The target is a nitrogen fixation protein from Alphaproteobacteria.

Target sequence: MTGKLCPSAQPDMAGAQVLGVHRPGQDVAYVAGTVPVTDAVLAATGDVPPTLVYRFAAPCAEKRCGHFDGERCQLATRIAAKLSPVETRLPACAIRKTCRWHGQEGSAACLRCPQVTTTITEENDPLRDVAFAAE

Starting nanobody, numbered sequentially along the chain: QVQLQESGGGLVQAGGSLRLSCAASAANFKYLTMGWYRQAPGKERAAAAAATYDGYTFAADSVKGRFTISRDNAKNTVYLQMNSLKPEDTAVYYCAAWYGIGGEERYWGQGTQVTVSS

Predicted structure:
Amino acid sequence: MTGKLCPSAQPDMAGAQVLGVHRPGQDVAYVAGTVPVTDAVLAATGDVPPTLVYRFAAPCAEKRCGHFDGERCQLATRIAAKLSPVETRLPACAIRKTCRWHGQEGSAACLRCPQVTTTITEENDPLRDVAFAAE
Amino acid sequence: QVQLQESGGGLVQAGGSLRLSCAASAANFKYLTMGWYRQAPGKERAAAAAATYDGYTFAADSVKGRFTISRDNAKNTVYLQMNSLKPEDTAVYYCAAWYGIGGEERYWGQGTQVTVSS
């Protein structure tokens, strides 16, 4: 796989790996190295969607993804534009060199990335504004 | 792998109400977000409202207070209750589905016309 990685992927995407772990409502803690997505990882979350407990990375789906416009990931654009940074230094990240968001938005994406939860919850949080491009 | 079937569009007078339905056929619908986009003549398709599997709902500012989205996970169905309709709500309304916040191509229904007469 020679393409860019998405740092907010689903665990059933081809080539998926665990990027990090977080408690609900807290920023992600990135794991070191490559941690595969196993049945044990998925089973540990019970009835809770795995993306509430883990952050996953996988090759960007590009034209199959609703955020990718043929050239750029519009989710990354909205993250860099609309979210406040949650870091003052780049966090250690196993996928940065091949990350779609970093390649597109640079450090602006990375300083905001730890607050991203792939699953959207009922809590009032800024992710709602970046996930849904409204009229 | 996701198929969407919309219903409920039509002609309604301004100030009236209409309810759209969209049923999904999908494996693993627990991770599927469902919502409604609309495309008015001469405009790009834009999100009107969405509901996640775990109960979060979103509505565009232009429809907040007037449109209510709800979801019946047992039937894999999402509903859009549209009240206090205005002529500017006239559009083709599309059911859409996708997994979570990212990663996957959105699945689209065929669209249903909503026309609000003045």
């Amino acid at each position: 796989m020679t393409g860019k990685l998405c740092p907010s992927a689903q665990p059933d995407m081809a080539g998926a790996q665990v990027l990090g772990v977080h408690r609900p409502g807290q920023d992600v803690a990135y794991v070191a190295g490559t941690v595969p997505v196993t049945d044990a990882v998925l089973a540990a979350t019970g009835d809770v969607p795995p993306t509430l407990v883990y952050r996953f990375a996988a090759p960007c789906a590009e034209k199959r993804c609703g955020h990718f416009d043929g050239e750029r990931c519009q989710l990354a654009t909205r993250i860099a534009a609309k979210l406040s940074p949650v870091e003052t230094r780049l966090p250690a990240c196993a996928i940065r060199k091949t990350c779609r968001w970093h390649g597109q938005e640079g450090s602006a994406a990375c300083l905001r990335c730890p607050q991203v939860t792939t699953t959207i919850t009922e809590e009032n949080d800024p992710l709602r504004d970046v996930a849904f491009a409204a009229e | 792998q996701v198929q969407l079937q919309e219903s409920g569009g039509g002609l309604v007078q301004a100030g009236g109400s209409l309810r759209l339905s969209c049923a999904a056929s999908a494996a693993n619908f627990k991770y599927l977000t469902m919502g409604w986009y609309r495309q008015a003549p001469g405009k790009e398709r834009a999100a009107a409202a969405a509901a996640t599997y775990d109960g979060y709902t979103f509505a565009a500012d232009s429809v907040k207070g007037r449109f209510t989205i709800s979801r019946d996970n047992a039937k894999n169905t999402v509903y859009l209750q549209m009240n206090s309709l205005k002529p500017e709500d006239t559009a083709v309304y599309y059911c859409a589905a996708w997994y979570g916040i990212g990663g996957e191509e959105r699945y689209w229904g065929q669209g249903t016309q909503v026309t609000v007469s003045s």

All structures and binding outcomes here are computational predictions, not measurements.

## Candidate 1

K30N/T33N/G102R decreased predicted affinity relative to the starting design. It placed asparagine at two CDR1 positions and a long, charged side chain in CDR3. Neither design had a reliable binding pose, so contacts could not explain the decrease. The starting design remained the current lead.

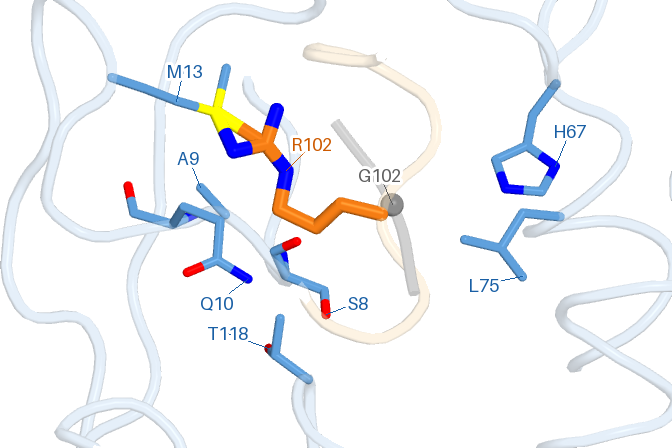
G102R near target Ser8, Gln10 and His67, with the old side chain in gray, the new one in orange and target residues in blue. These views use one predicted model apiece and draw its polar contacts as dashes; only those that persist from model to model count as bonds in the text.

## Candidate 2

With Y53E/G102I/G103L, predicted affinity again fell below that of the starting design. An acid replaced a CDR2 aromatic ring, and hydrophobic residues replaced two CDR3 glycines. The loop may have lost useful flexibility, but the pose was too uncertain to tell.

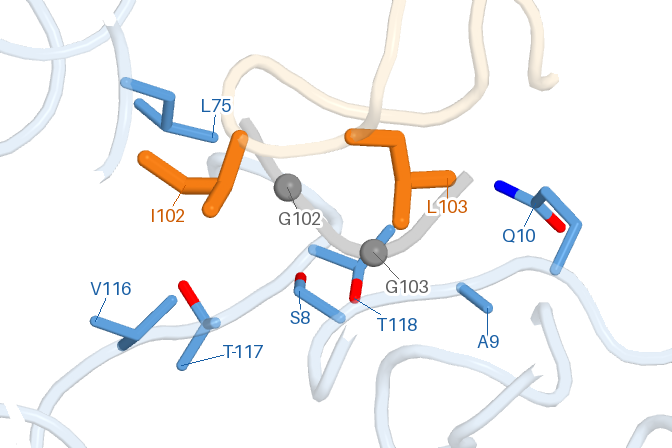
G102I and G103L near target Ser8, Leu75 and Val116, with the old binder overlaid on the new pose.

## Candidate 3

T52I/Y56L/G102R also lowered predicted affinity and was dropped. Two hydroxyl-bearing CDR2 residues became aliphatic, and arginine again replaced binder Gly102. No dependable interface emerged to show which substitution mattered.

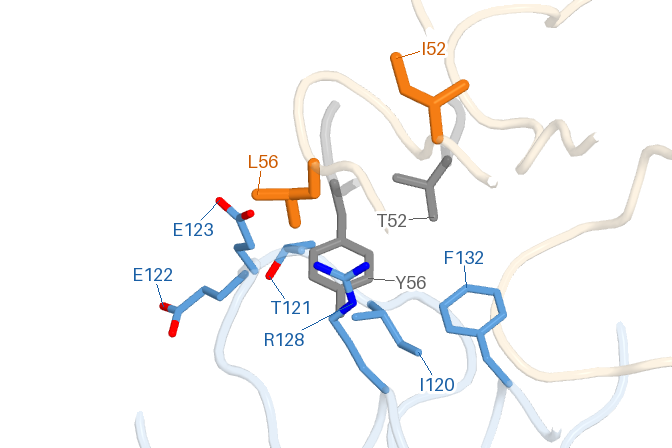
T52I and Y56L near target Ile120, Glu122, Arg128 and Phe132.

## Candidate 4

The single substitution E105Y decreased predicted affinity, and the starting design was retained. An aromatic ring therefore served less well than the acid at this CDR3 position, although the unresolved pose offered no structural reason.

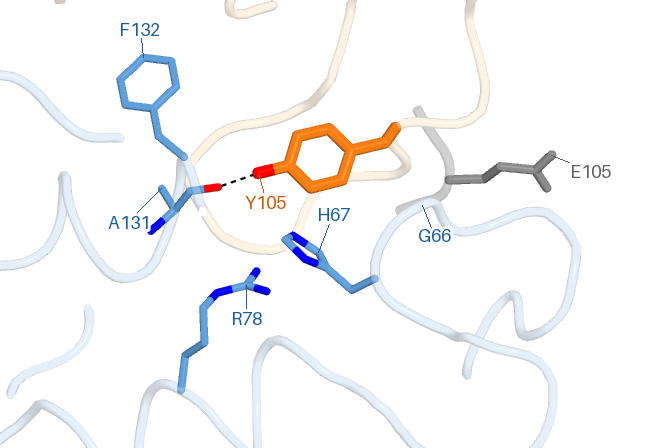
E105Y near target Gly66, His67 and Arg78, with the old binder overlaid on the new pose.

## Candidate 5

Y53N left predicted affinity essentially unchanged and was not adopted. Exchanging this CDR2 ring for a small amide did not settle the binding pose, so the result said little about the position's role in a formed interface.

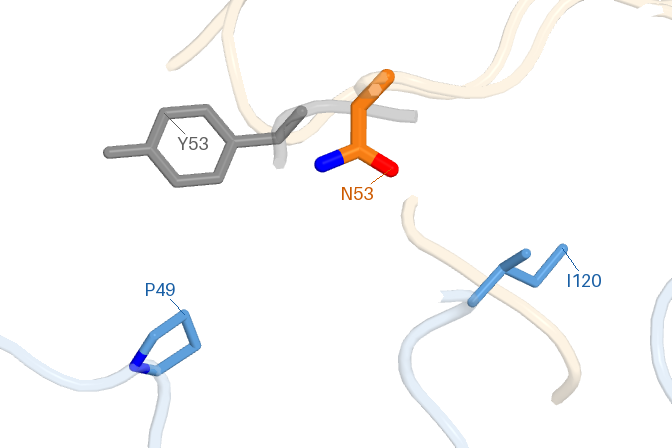
Y53N near target Pro49 and Ile120.

## Candidate 6

I101V increased predicted affinity and became the current lead. For the first time, the nanobody adopted a well-defined pose. Its Val101, in CDR3, packed into a largely hydrophobic pocket formed by target Leu75, Val116, Thr118, Ile120, Leu127 and Ala131. The valine backbone hydrogen-bonded to target Ser8 and to the backbone of Thr118.

Burying a nonpolar side chain while pairing its backbone is an effective way to anchor a loop. Valine is only one carbon smaller than isoleucine, which suggested that the pocket was sensitive to small differences in shape.

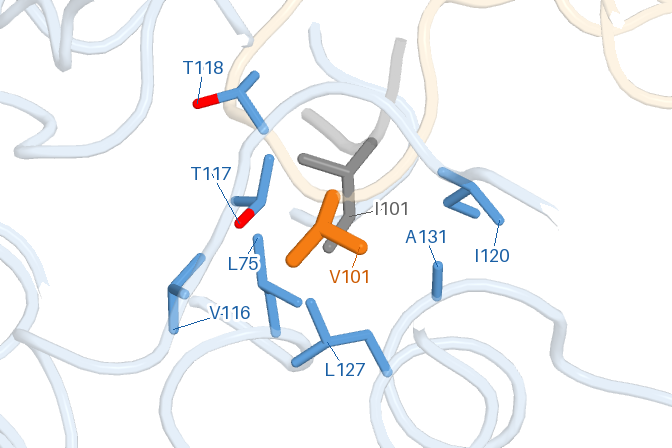
I101V among target Leu75, Val116, Thr118, Ile120, Leu127 and Ala131.

## Candidate 7

Predicted affinity decreased with D54N/V101I/E105G, and the current lead was kept. In that lead, binder Asp54 lay against target Thr121, Val101 occupied the pocket, and Glu105 formed a salt bridge with target Arg64. The candidate could no longer be placed with confidence. Restoring isoleucine was a plausible cause, since it reversed the previous gain, but removing the salt bridge may also have contributed.

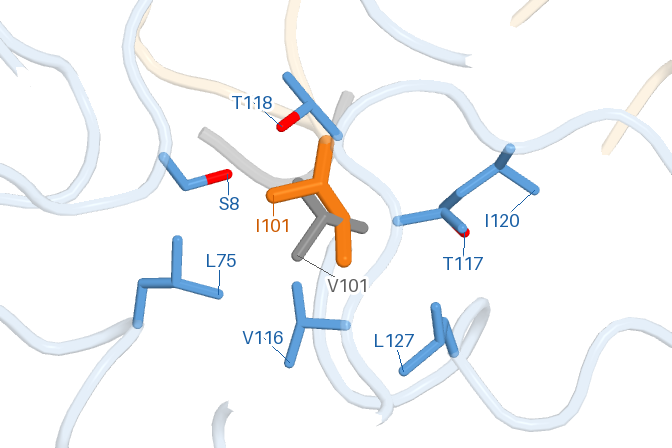
V101I near target Ser8, Leu75, Val116 and Ile120.

## Candidate 8

D54N/W98R/G103H produced a large increase in predicted affinity, and all three substitutions were carried forward. In CDR2, Asn54 kept the aspartate's contact with target Thr121 and added a hydrogen bond to its backbone. In CDR3, Trp98 had rested on target Phe132, whereas Arg98 lay against Gln10 and formed a salt bridge with Asp12. Binder His103 preserved the glycine's backbone hydrogen bond with target Ser8, and its ring added packing against Gln10, Met13 and Cys65.

Nearby, binder Tyr99 moved from target Gln10 to Phe132, and binder Arg106 gained a hydrogen bond to the backbone of target Lys63. Contacts were lost between binder Ala60 and target Glu135, and between the Val101 side chain and target Thr118. Charge pairing and fuller packing probably both helped, but their shares could not be separated.

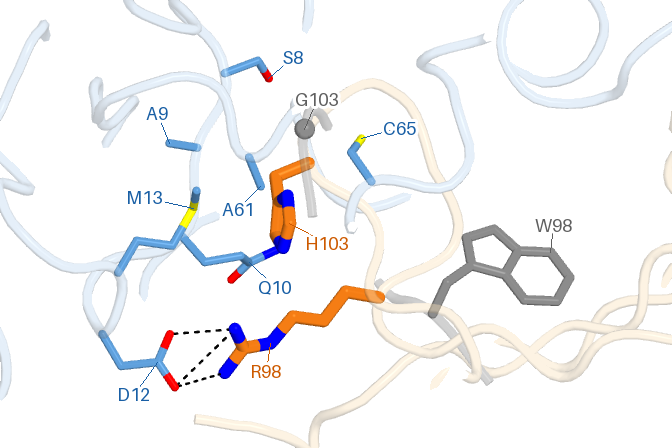
W98R and G103H near target Gln10, Asp12, Met13 and Cys65.

## Candidate 9

Y99R sharply decreased predicted affinity and was discarded. In the current lead, this CDR3 tyrosine packed against target Ala131 and Phe132 and hydrogen-bonded to their backbones. With arginine, no reliable pose remained. A flexible, charged side chain was probably a poor replacement for a ring that covered a nonpolar surface and also supplied a hydroxyl.

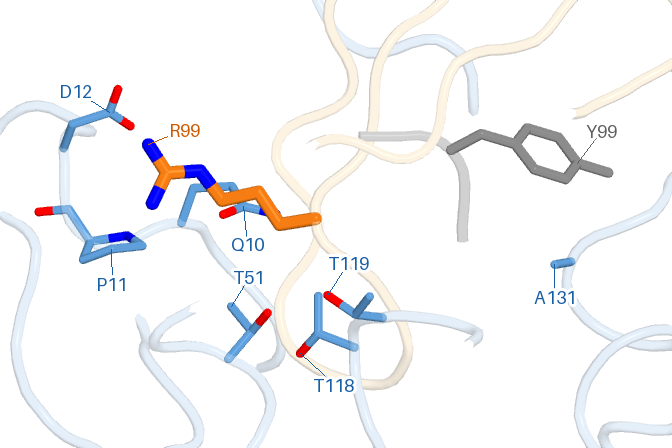
Y99R near target Gln10, Asp12 and Ala131, with the variant overlaid on the earlier design's pose.

## Candidate 10

Y99R/H103D/E104D likewise caused a large decrease in predicted affinity, leaving the current lead in place. This time a pose was defined. Binder Arg99 gave up the tyrosine's contacts with target Ala131 and Phe132 and engaged Gln10 and Asp12, which binder Arg98 lost. The salt bridge was thus transferred rather than added.

Binder Asp103 kept the backbone bond to target Ser8 and contact with Met13, but traded Gln10 and Cys65 for Cys6, Ala9 and Ala61. Binder Asp104 retained the backbone bond with target Gly66 but lost the glutamate's packing there and its hydrogen bond to His67. Given the preceding candidate, Y99R alone could have accounted for much of the decrease.

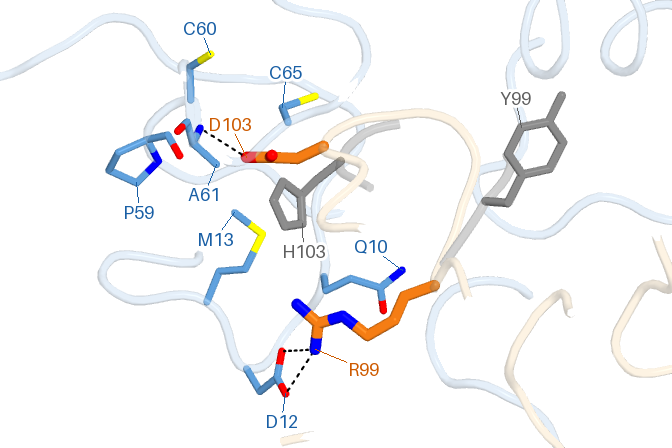
Y99R and H103D near target Gln10, Asp12, Met13 and Ala61.

## Candidate 11

Predicted affinity dropped steeply with F58P/G100L/R106V, which was not kept. In the current lead, Phe58 of CDR2 packed against target Ile120, Arg128 and Phe132, and the Gly100 backbone hydrogen-bonded to target His67. Binder Arg106 ran along target Arg64, Cys65 and Gly66 and bonded to the Lys63 backbone. The candidate had no dependable pose. Losing the aromatic ring, crowding the glycine site or shortening the arginine could each have been responsible.

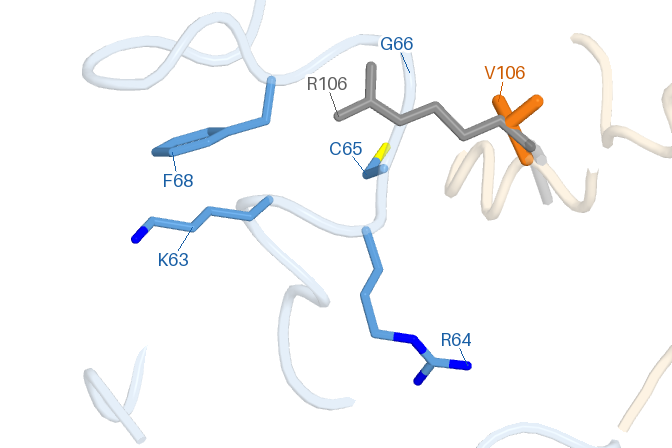
R106V near target Lys63, Arg64, Cys65 and Gly66.

## Candidate 12

Y56R/A59L/G102H greatly decreased predicted affinity, and the current lead stood. In CDR2, Tyr56 had covered target Thr121, Glu122 and Glu123, while Ala59 only grazed Phe132. The backbone of binder Gly102 had hydrogen-bonded to target His67. The candidate's pose was unresolved, so no benefit from placing arginine near the glutamates was evident. Histidine may have crowded the loop beside the pocket, but it was not tested alone.

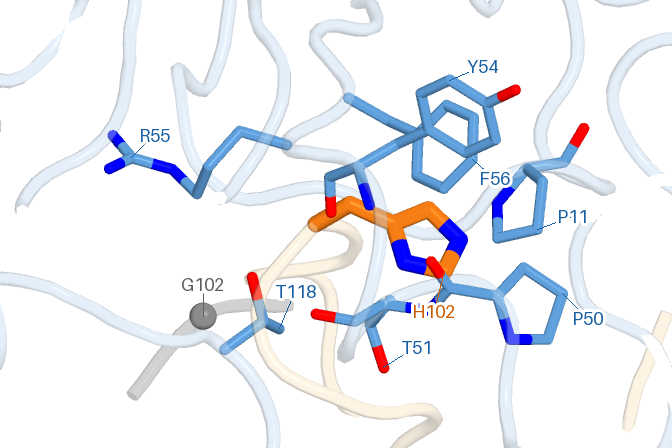
G102H near target Pro11, Tyr54 and Thr118, with the variant overlaid on the earlier design's pose.

## Candidate 13

H103A decreased predicted affinity, so histidine was retained. The binder's alanine kept the backbone hydrogen bond with target Ser8 and still touched Met13, but no longer reached Gln10 or Cys65. This isolated a contribution from the histidine ring, most likely through its broader packing.

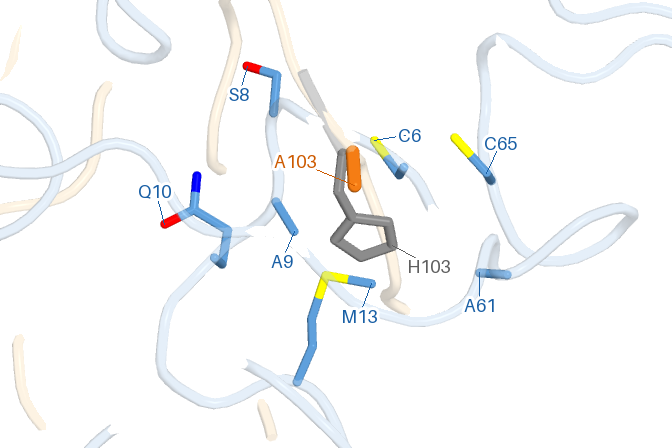
H103A near target Ser8, Gln10, Met13 and Cys65.

## Candidate 14

Although chemically conservative, E104D led to a large decrease in predicted affinity and was not adopted. The CDR3 aspartate kept the backbone bond with target Gly66 and lay against Gly66 and His67, but lacked the glutamate's hydrogen bond to His67. The pose also shifted. Despite some new CDR3 contacts, framework Arg38 lost its salt bridge with target Glu135, and framework Ala46 and Ala47 lost contact with Glu135 and Phe132, respectively. Because the charge was unchanged, side-chain reach appeared to be the deciding property.

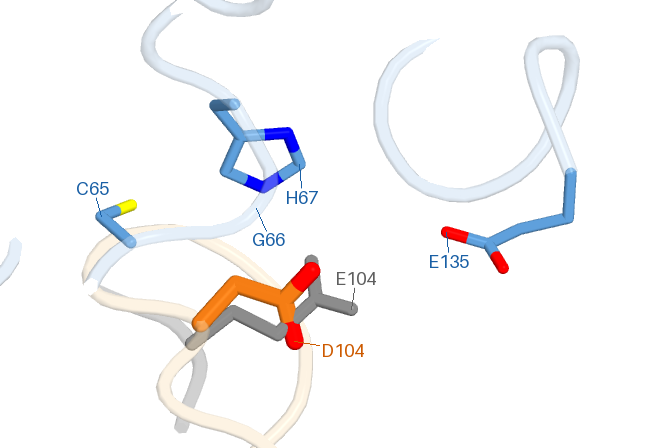
E104D near target Cys65, Gly66, His67 and Glu135.

## Candidate 15

V101I/E104M/R106P lowered predicted affinity substantially, and the current lead was unchanged. No trustworthy pose was obtained. The candidate returned isoleucine to the pocket-binding position, removed the carboxylate that bonded to target His67, and replaced the arginine along target Lys63 to Gly66 with a rigid proline. Earlier results cast suspicion on the first two substitutions, but none was isolated here.

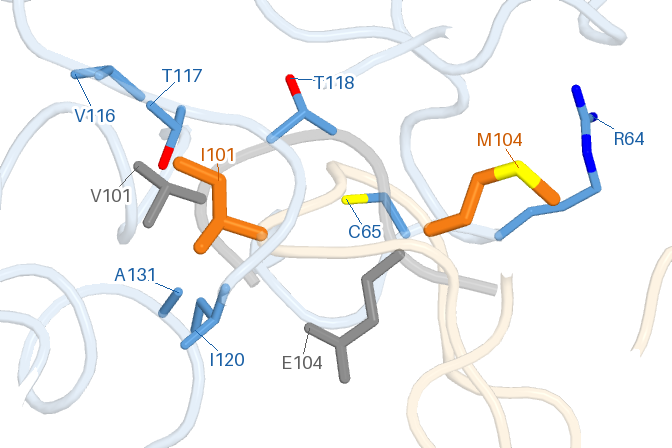
V101I and E104M near target Arg64, Cys65, Val116 and Ile120.

## Candidate 16

V101L increased predicted affinity and became the current lead. Binder Leu101 kept the valine's backbone bonds to target Ser8 and Thr118 and its packing against Leu75, Val116, Ile120 and Leu127. It also reached Val130 and Ala131 in a target helix. Meanwhile, binder Arg106 switched its hydrogen bond from the backbone of target Lys63 to that of Gly66.

Leucine and isoleucine are the same size, so volume alone could not explain their different outcomes. Leucine branches farther from the backbone and probably filled the pocket more fully than valine while avoiding an awkward fit of isoleucine's longer branch.

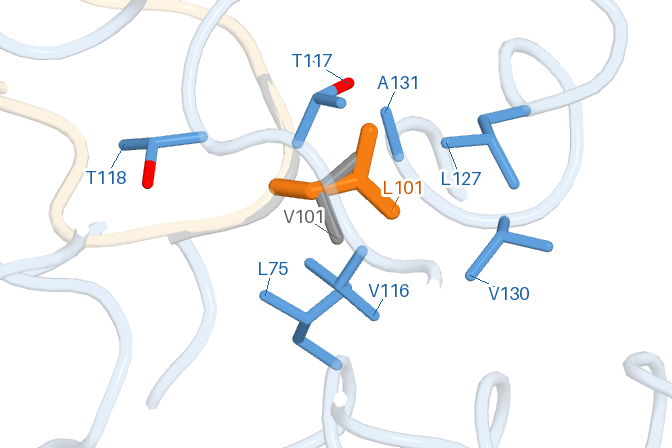
V101L among target Leu75, Val116, Leu127, Val130 and Ala131.

## Final design and interface preferences

Candidate 16 was the best design overall. It carried D54N/W98R/I101L/G103H and had a confidently modelled interface, with predicted affinity far above that of the starting design.

Final sequence: QVQLQESGGGLVQAGGSLRLSCAASAANFKYLTMGWYRQAPGKERAAAAAATYNGYTFAADSVKGRFTISRDNAKNTVYLQMNSLKPEDTAVYYCAARYGLGHEERYWGQGTQVTVSS

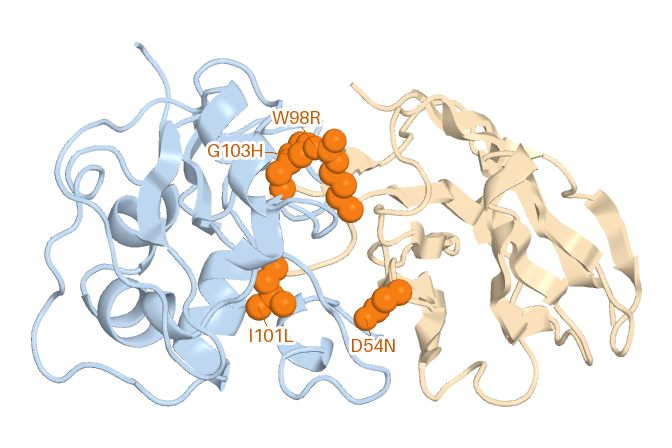
The final complex, with the target in pale blue, the binder in pale orange and side chains that differ from the start as orange spheres.

The predictions favored an interface centered on CDR3, with binder position 101 anchored in the hydrophobic pocket around target Leu75, Val116, Ile120 and Leu127. Leucine was preferred there, followed by valine. Single substitutions also supported tyrosine at binder position 99 against target Phe132, histidine at 103 against Gln10, Met13 and Cys65, and glutamate at 104 reaching His67. Backbone hydrogen bonds to target Ser8, Gly66, His67 and Thr118 held the loop in place.

Other features had support only from combined substitutions. These were binder Arg98 paired with target Asp12, Asn54 bonded to the target Thr121 backbone, glycines at 100 and 102, aromatic rings at 56 and 58, and Arg106 beside target Gly66. The framework's contacts with target Phe132 and Glu135, including the Arg38 salt bridge, also appeared worth preserving.

The predictions most clearly disfavored arginine at binder position 99, isoleucine at 101, alanine at 103 and the shorter acid at 104. More tentatively, they argued against bulky replacements for Gly100 and Gly102 and against stripping the aromatic rings from positions 56 and 58.